Student: The target is a bacterial DUF493 domain-containing protein, with this sequence: MEHRPAIDYPCLWLYKVIGCGEEELLAAISEILGETPYTLSHSNTSRSGKYLSLNLEVMVSSEEARNSFFATLREHSAVKMVL

The starting binder is a nanobody: EVQLVESGGGVVQPGGSLRLSCAASGFTDSIYLMYWYRQAAGIERELIASIYRSGTIKYVDSVKGRFTISRDNSENTMYLQMNSLRAEDTGLYYCTALVAYGSGSSTTYRNYWGQGTLVTVSS

Backbone model:
């Protein structure tokens, strides 16, 4: 039985972070990531233009760090969805 | 490359005041958001004040009414005026900036940190 490929850490991880307000979303990401270096770029907006989608690139040191960022982003009030 | 340099730290008695500066260099015309963080020994860094491109300013409760953040866009410098200082304000103070590159849907943002300036509040 073949195991899933292991992820070698540290590695560059991409989250797609979706919310309604640009300033609020950028501030939330900065608060959560703290001193961790990251890069944000815009991705496609929704068809309605109601939501803003950002690509968040961050070097994650471990699976625990990766999952912690995901969970914390998802739970923040400014964040509608994380992929 | 963008560089942030903090200054103005020092030793002060409780109840005293200090004014911190954060000078940005490296052609940072597109600074979107600037922050002050502080870090006491053995504790994770704490965001204490932020100023947005829009002019919106936010503080954490522990510094509200005592600290004032401001920005001089002509000098690419952010300030933190700290009044009524307390022993628990002791720590290393960092500025950070979120810098925008490009425009519109092509905009990319990157975070930058300074190296910190030490504030010691002791009698």
């Amino acid at each position: 039985m073949e195991h899933r490929p292991a992820i070698d850490y540290p590695c560059l991880w991409l989250y797609k972070v979706i919310g309604c307000g640009e300033e609020e979303l950028l501030a939330a990401i900065s608060e959560i990531l703290g001193e961790t270096p990251y890069t944000l770029s815009h991705s496609n907006t929704s068809r309605s233009g109601k939501y803003l989608s950002l690509n968040l690139e961050v070097m994650v040191s471990s699976e625990e760090a990766r999952n912690s960022f995901f969970a914390t982003l998802r739970e923040h009030s400014a964040v509608k969805m994380v992929l | 490359e963008v560089q942030l340099v903090e200054s103005g730290g020092g030793v002060v008695q409780p109840g005293g005041s200090l004014r911190l500066s954060c000078a940005a260099s490296g052609f940072t015309d597109s600074i979107y958001l600037m922050y002050w963080y502080r870090q006491a020994a053995g504790i994770e860094r704490e965001l204490i004040a932020s100023i947005y491109r829009s002019g919106t300013i936010k503080y954490v409760d522990s510094v509200k009414g005592r600290f004032t953040i401001s920005r001089d866009n002509s000098e690419n410098t952010m300030y933190l005026q700290m009044n009524s200082l307390r022993a628990e304000d002791t720590g290393l103070y960092y500025c950070t900036a979120l810098v925008a590159y490009g425009s519109g849907s092509s905009t990319t943002y990157r975070n930058y940190w300074g190296q910190g300036t030490l504030v010691t509040v002791s009698s």

How does it sit?

Tutor: It covers a target helix, a nearby strand and the loop between them. Numbering each chain sequentially, binder Y32 and Y35 in CDR1 rest on target helix residues L26 and S30, while Y52 and S54 in CDR2 meet target E23. CDR3 follows the loop and strand, pairing backbones between binder Y109 and target L40. From the framework, R45 forms a salt bridge with target E35, and W113 lies against it. All the structures and binding effects we discuss are computed predictions rather than measurements.

Student: Binder N111 in CDR3 hydrogen-bonds to the backbone of target T36 and Y38 and rests against P37 and Y38. What does N111Q do?

Tutor: It is predicted to weaken binding, and the design has no reliable placement. Glutamine keeps the amide, but its extra carbon may carry that group past its backbone partners. The start remains the template, the best design so far, on which each mutation is made.

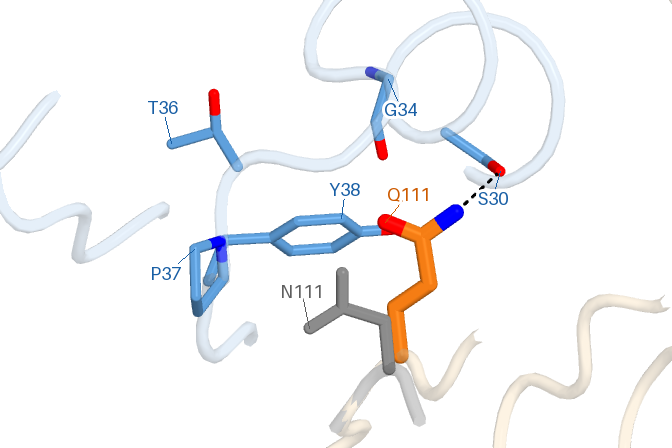
N111Q beside target S30, G34 and T36 to Y38, with the old side chain gray, the new one orange and target residues blue. These views use one predicted model apiece and draw its polar contacts as dashes; a bond that most other predictions lack is treated as absent in the text.

Student: Binder Y32 leans on target L26. What about Y32W?

Tutor: Predicted binding is about the same, so the template stays. Tryptophan also rests on L26, suggesting that a larger ring adds little.

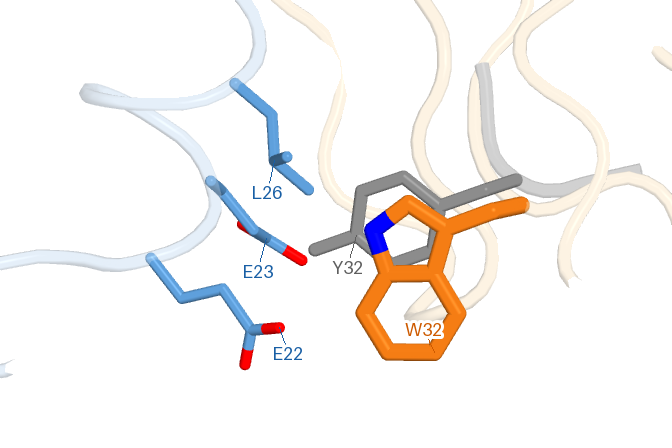
Y32W near target E22, E23 and L26.

Student: In CDR3, A100 has no lasting target contact, and T107 grazes target L40, S41 and H42. How does A100V+T107I fare?

Tutor: The pair is predicted to weaken binding, with no dependable pose. Isoleucine removes a hydroxyl beside the strand, and valine might alter the loop's shape, but their effects can't be separated.

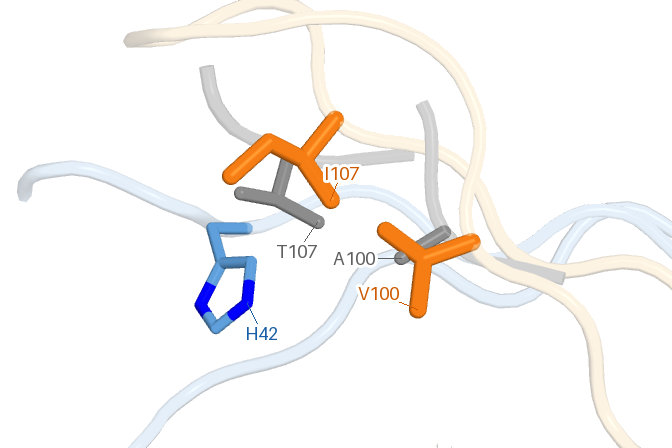
A100V+T107I with target H42.

Student: Binder Y52 lies against target E23 and A27, and CDR3's S105 brushes target H42. And Y52T+S105Y?

Tutor: The model leaves binding essentially unchanged, and neither mutation is kept. T52 holds E23 but loses A27, while Y105 settles against H42. Binder T108 gains target T39, and binder N111 loses target P37. Gains and losses may cancel.

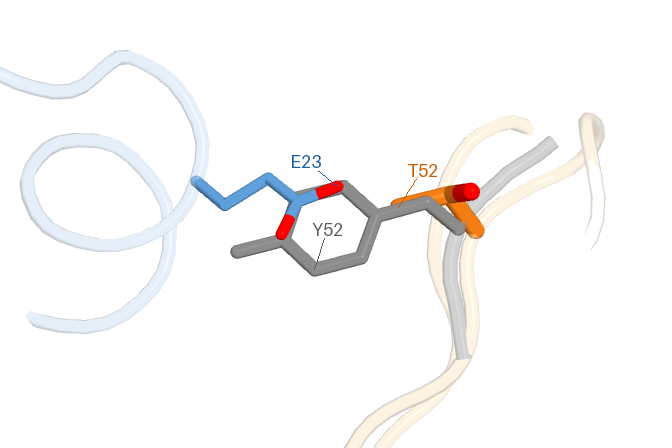
Y52T beside target E23, with the old binder laid onto the new pose.

Student: Binder S54 hydrogen-bonds to target E23, while T108 in CDR3 skims target T39 to S41. What happens with S54T+T108S?

Tutor: Binding is predicted to weaken, and the placement is uncertain. An added methyl could disturb the bond to E23, or serine at 108 could hold an extended backbone less well.

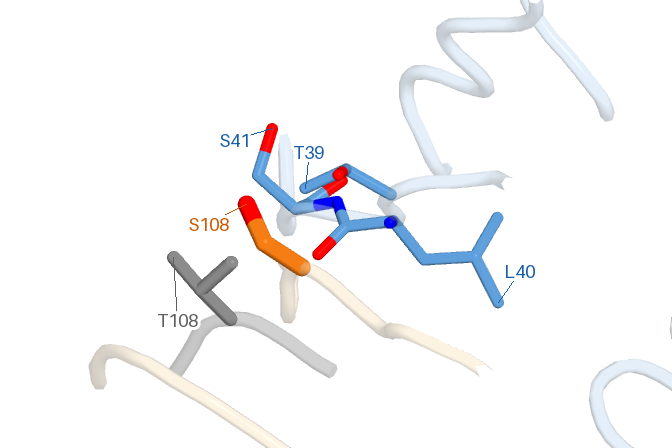
T108S near target T39, L40 and S41, with the variant laid onto the template's pose.

Student: Suppose only that partner of target E23 changes, through S54N?

Tutor: That too is predicted to weaken binding. No trustworthy pose emerges, but both designs fit the idea that a small hydroxyl suits this carboxylate.

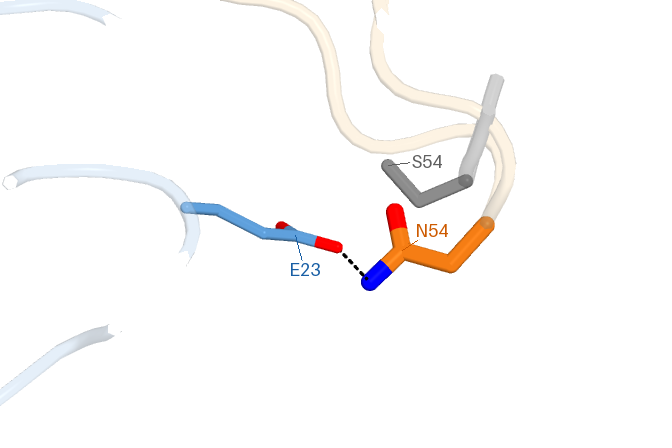
S54N beside target E23.

Student: Y35N+N111L replaces the ring on target S30 and the amide bonded to the target loop. What follows?

Tutor: The prediction is weaker binding, without a settled pose. Leucine's side chain cannot make the old hydrogen bonds, a plausible cost, though Y35N may contribute.

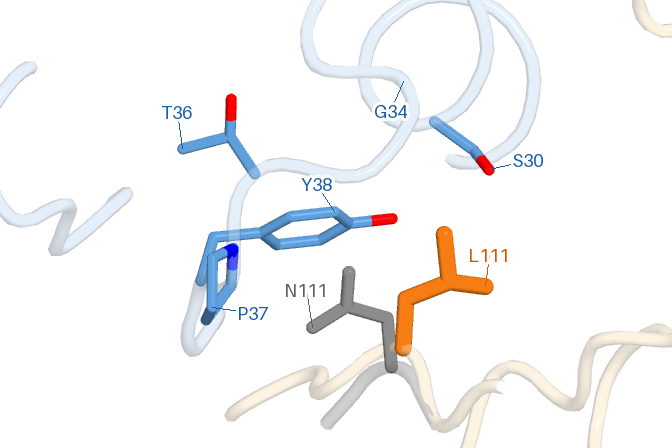
N111L near target S30, G34 and T36 to Y38, with the variant superposed on the template's pose.

Student: And Y35A+S105T, changing that ring on target S30 and the light touch on target H42?

Tutor: Predicted binding holds roughly level, and the template stands. A35 has no stable contact, T105 still only brushes H42, and binder N111 loses target P37. The ring at 35 seems dispensable in this setting.

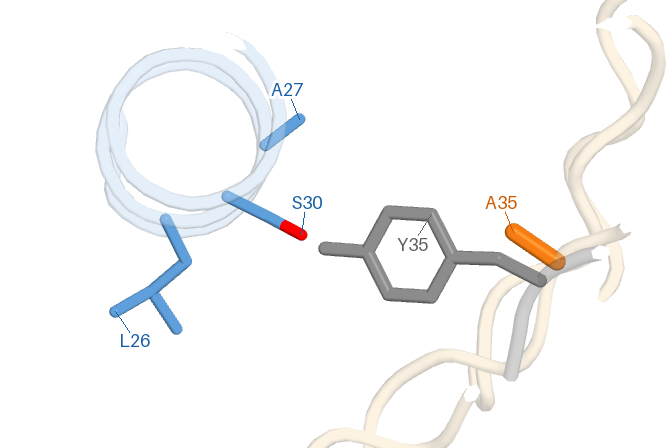
Y35A near target L26, A27 and S30.

Student: Y35I+Y52H changes two tyrosines on the helix, one at target S30, the other at target E23 and A27. How does it compare?

Tutor: It is predicted to weaken binding, and its contacts can't be assigned reliably. Earlier designs tolerated losing either tyrosine, so the trouble may be these particular replacements or losing both together.

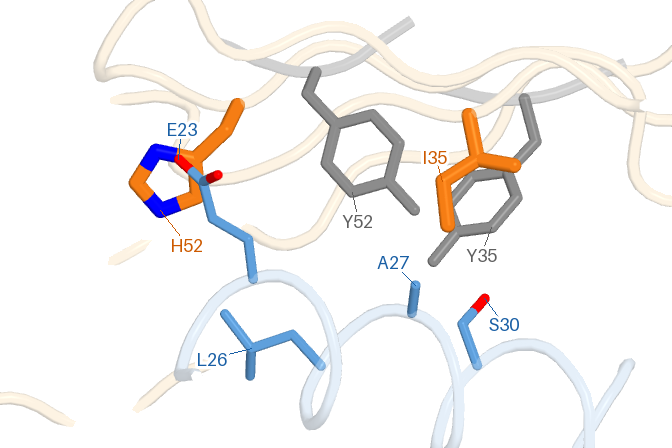
Y35I+Y52H with target E23, L26, A27 and S30.

Student: Binder L33 in CDR1 just reaches target A27. Binder Y109, besides its backbone pairing, hydrogen-bonds to target E22 and lies against L26 and L40. What of L33R+Y109F?

Tutor: This design is predicted to weaken binding greatly, leaving no credible pose. Phenylalanine lacks the hydroxyl for E22, and arginine brings a long, charged side chain toward a nonpolar patch of helix. Either could be responsible.

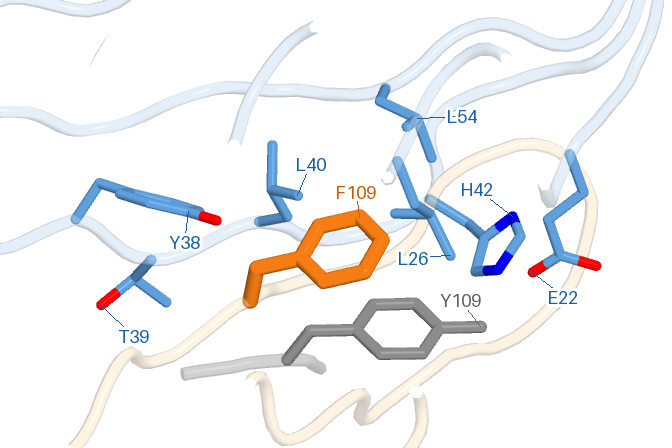
Y109F among target E22, L26, Y38, L40 and H42, with the variant laid onto the template's pose.

Student: Binder T107 only grazes the target strand. What does T107S do alone?

Tutor: Binding is predicted to weaken, with the pose unresolved. Such light contacts don't explain that. Since isoleucine also appeared in a poorer design, threonine's branching and hydroxyl may both matter.

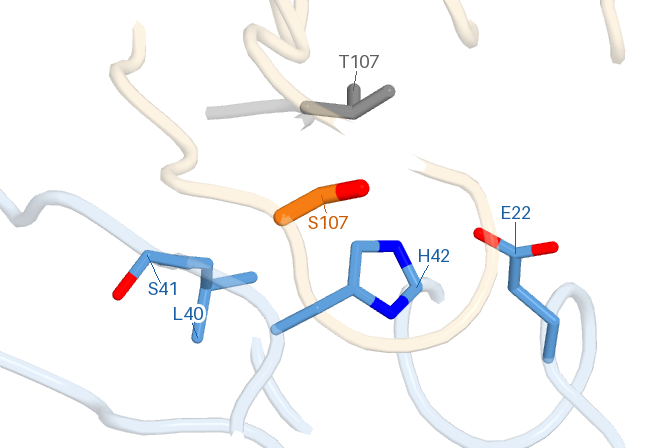
T107S near target E22, L40, S41 and H42, with the variant overlaid on the template's pose.

Student: What about Y52S+N111G, at the ring on target E23 and A27 and the amide on the target loop?

Tutor: Together they are predicted to weaken binding, and no clear placement results. Glycine removes the bonding side chain and may loosen CDR3, while serine offers the helix less surface.

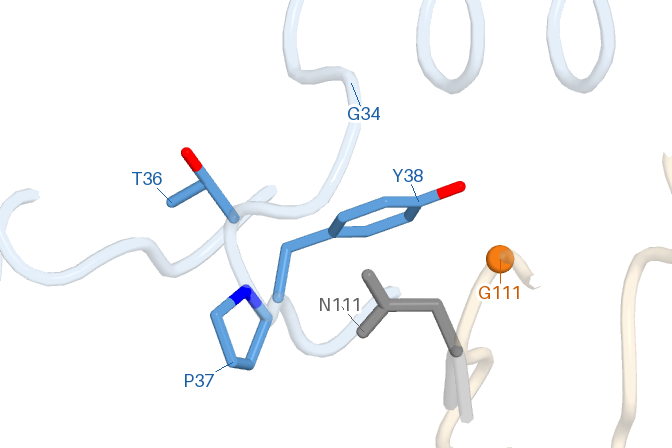
N111G beside target G34, T36, P37 and Y38.

Student: I57T+N111Y changes that same amide, plus a CDR2 residue with no regular target contact. What is the result?

Tutor: It is predicted to strengthen binding, and becomes the template. Y111 gives up the backbone hydrogen bonds and lies against target S30 and Y38. Binder Y32 gains a hydrogen bond to target E22, binder Y35 reaches target E31, and binder S54 adds a backbone hydrogen bond to target E23. A ring spanning helix and loop is the likely reason, although I57T could share the credit.

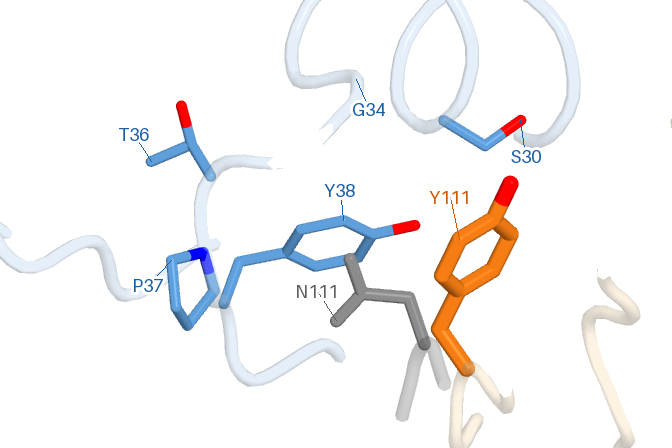
N111Y near target S30, G34 and T36 to Y38.

Student: In this template, CDR2's S50 sits at the edge of contact with target E31. And S50Y?

Tutor: Predicted binding weakens sharply, with no convincing pose. There is probably too little room for a ring, so serine stays.

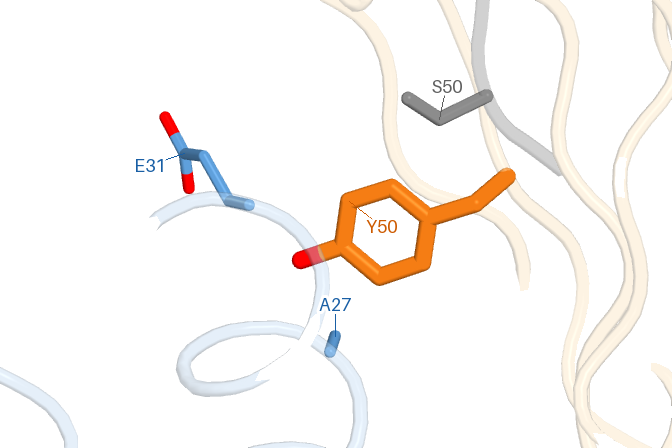
S50Y near target A27 and E31.

Student: G102 in CDR3 makes no sustained contact with the target. What does G102Y do?

Tutor: The mutation is predicted to strengthen binding and joins the template. Y102 makes no sustained contact either, but binder S105 now pairs its backbone with target N44, and binder T107 hydrogen-bonds to that residue too. Binder T108 loses its packing against target S41. Replacing flexible glycine may favor a loop shape that follows the strand farther.

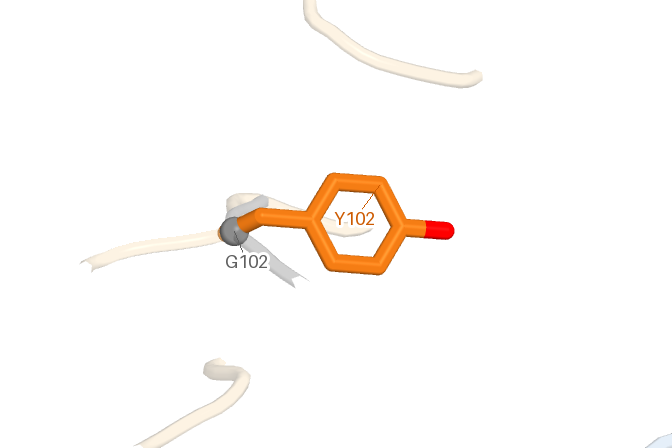
G102Y, with no target residue close enough to be drawn.

Student: Binder Y52 now also hydrogen-bonds to target E31, and binder Y109 adds packing and a hydrogen bond with target H42 to its earlier contacts. How does Y52N+Y109N fare?

Tutor: It is predicted to weaken binding by a wide margin, and can't be placed with confidence. Asparagine has neither tyrosine's reach nor its broad face. Both designs that alter Y109 suffer badly, which suggests an anchor, though neither changes it alone.

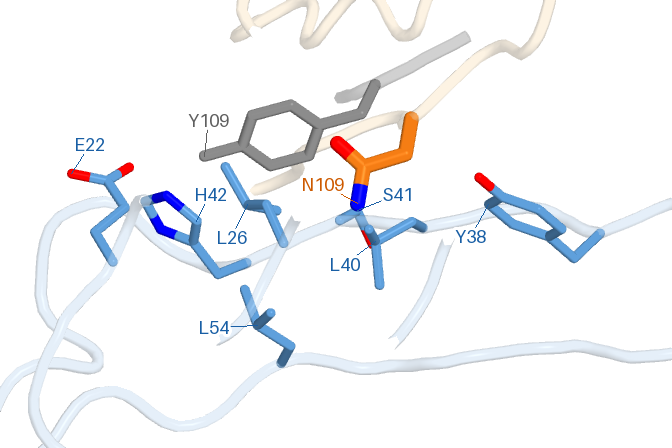
Y109N among target E22, L26, L40, S41 and H42, with the variant laid onto the template's pose.

Student: Binder Y111 rests on target S30 and Y38. What happens with Y111Q?

Tutor: Binding is predicted to weaken. Q111 keeps Y38 but loses S30, and binder Y35 loses its hydrogen bond and packing with target E31. The ring may help seat its neighbor on the helix.

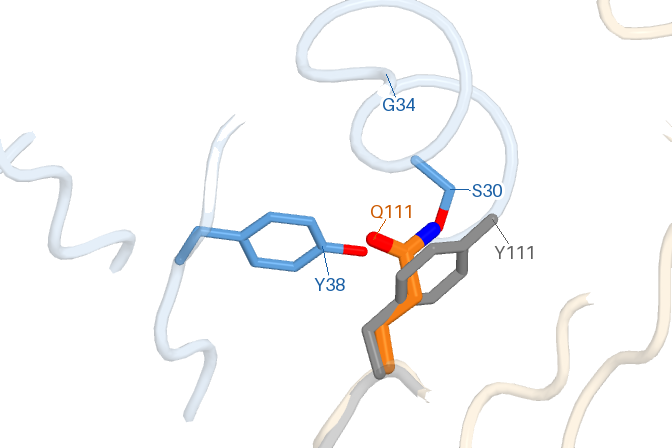
Y111Q beside target S30, G34 and Y38.

Student: Binder Y32 hydrogen-bonds to target E22 and lies against E22, E23 and L26, while binder T108 skims target L40 and S41. What about Y32K+T108Y?

Tutor: The pair is predicted to strengthen binding, and both mutations enter the template. K32 retains only L26, while Y108 rests on S41. Binder Y109 also gains S41, and binder S105 adds a backbone hydrogen bond with target N44. Fuller coverage of the strand may be the reason, or lysine's charge may suit the acidic helix, though no salt bridge appears.

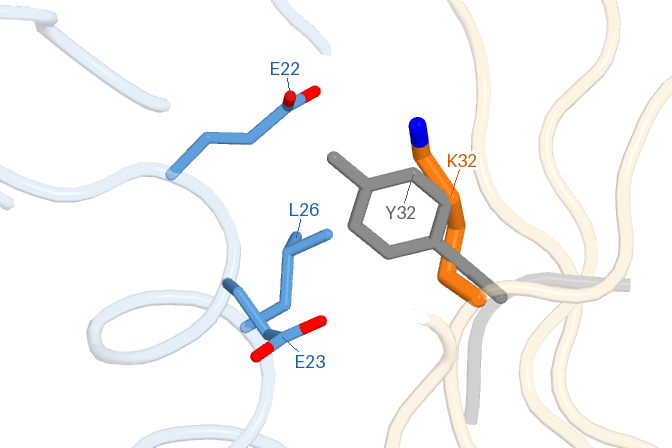
Y32K near target E22, E23 and L26.

Student: Here binder Y111 sits against target S30. And Y111I?

Tutor: That is predicted to weaken binding, so tyrosine stays. I111 touches target Y38 instead, binder Y35 loses its contacts with target E31, and binder Y52 loses its hydrogen bond there. As with glutamine, the helix contacts suffer, so a hydrophobic side chain alone seems insufficient.

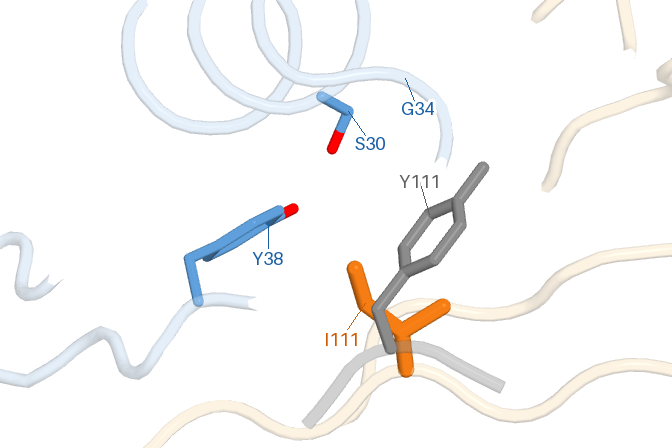
Y111I beside target S30, G34 and Y38.

Student: Which design comes out best overall?

Tutor: The one carrying Y32K+I57T+G102Y+T108Y+N111Y. It is predicted to bind far more strongly than the start, with a confidently modelled interface. Its sequence is: EVQLVESGGGVVQPGGSLRLSCAASGFTDSIKLMYWYRQAAGIERELIASIYRSGTTKYVDSVKGRFTISRDNSENTMYLQMNSLRAEDTGLYYCTALVAYYSGSSTYYRYYWGQGTLVTVSS

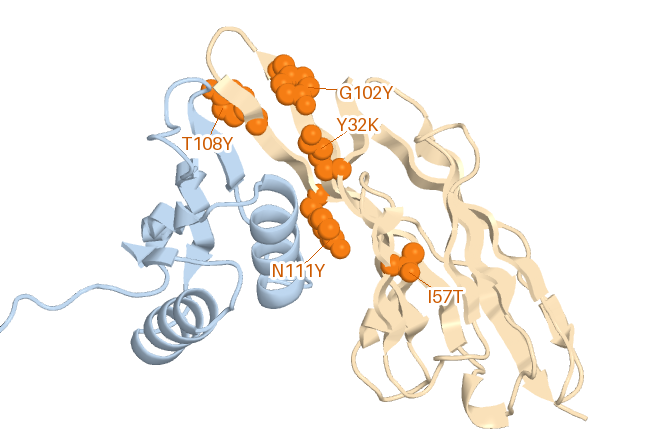
The whole final complex, with the target pale blue, the binder pale orange and side chains that differ from the start as orange spheres.

Student: So what does this target want from a binder?

Tutor: The predictions favor a CDR3 that runs along the target strand, with binder Y109, T107 and S105 pairing backbones with target L40, H42 and N44. Tyrosine suits 109, its ring on target L26 and L40 and its hydroxyl available to E22. Threonine suits 107, and tyrosine at 102 seems to help indirectly. Y108 and K32 are favored as a pair.

On the helix, they favor tyrosine at binder 111 against target S30, apparently helping binder Y35 and Y52 reach target E31, and serine at 54 for target E23. Binder 32 accepts either a ring or lysine against target L26. Framework R45 and W113 keep their contacts with target E35, though no design tests them.

The predictions argue against a bulky ring at binder 50, asparagine at 54, serine at 107, and glutamine or isoleucine at 111. On the evidence of paired mutations only, they also argue against replacing Y109.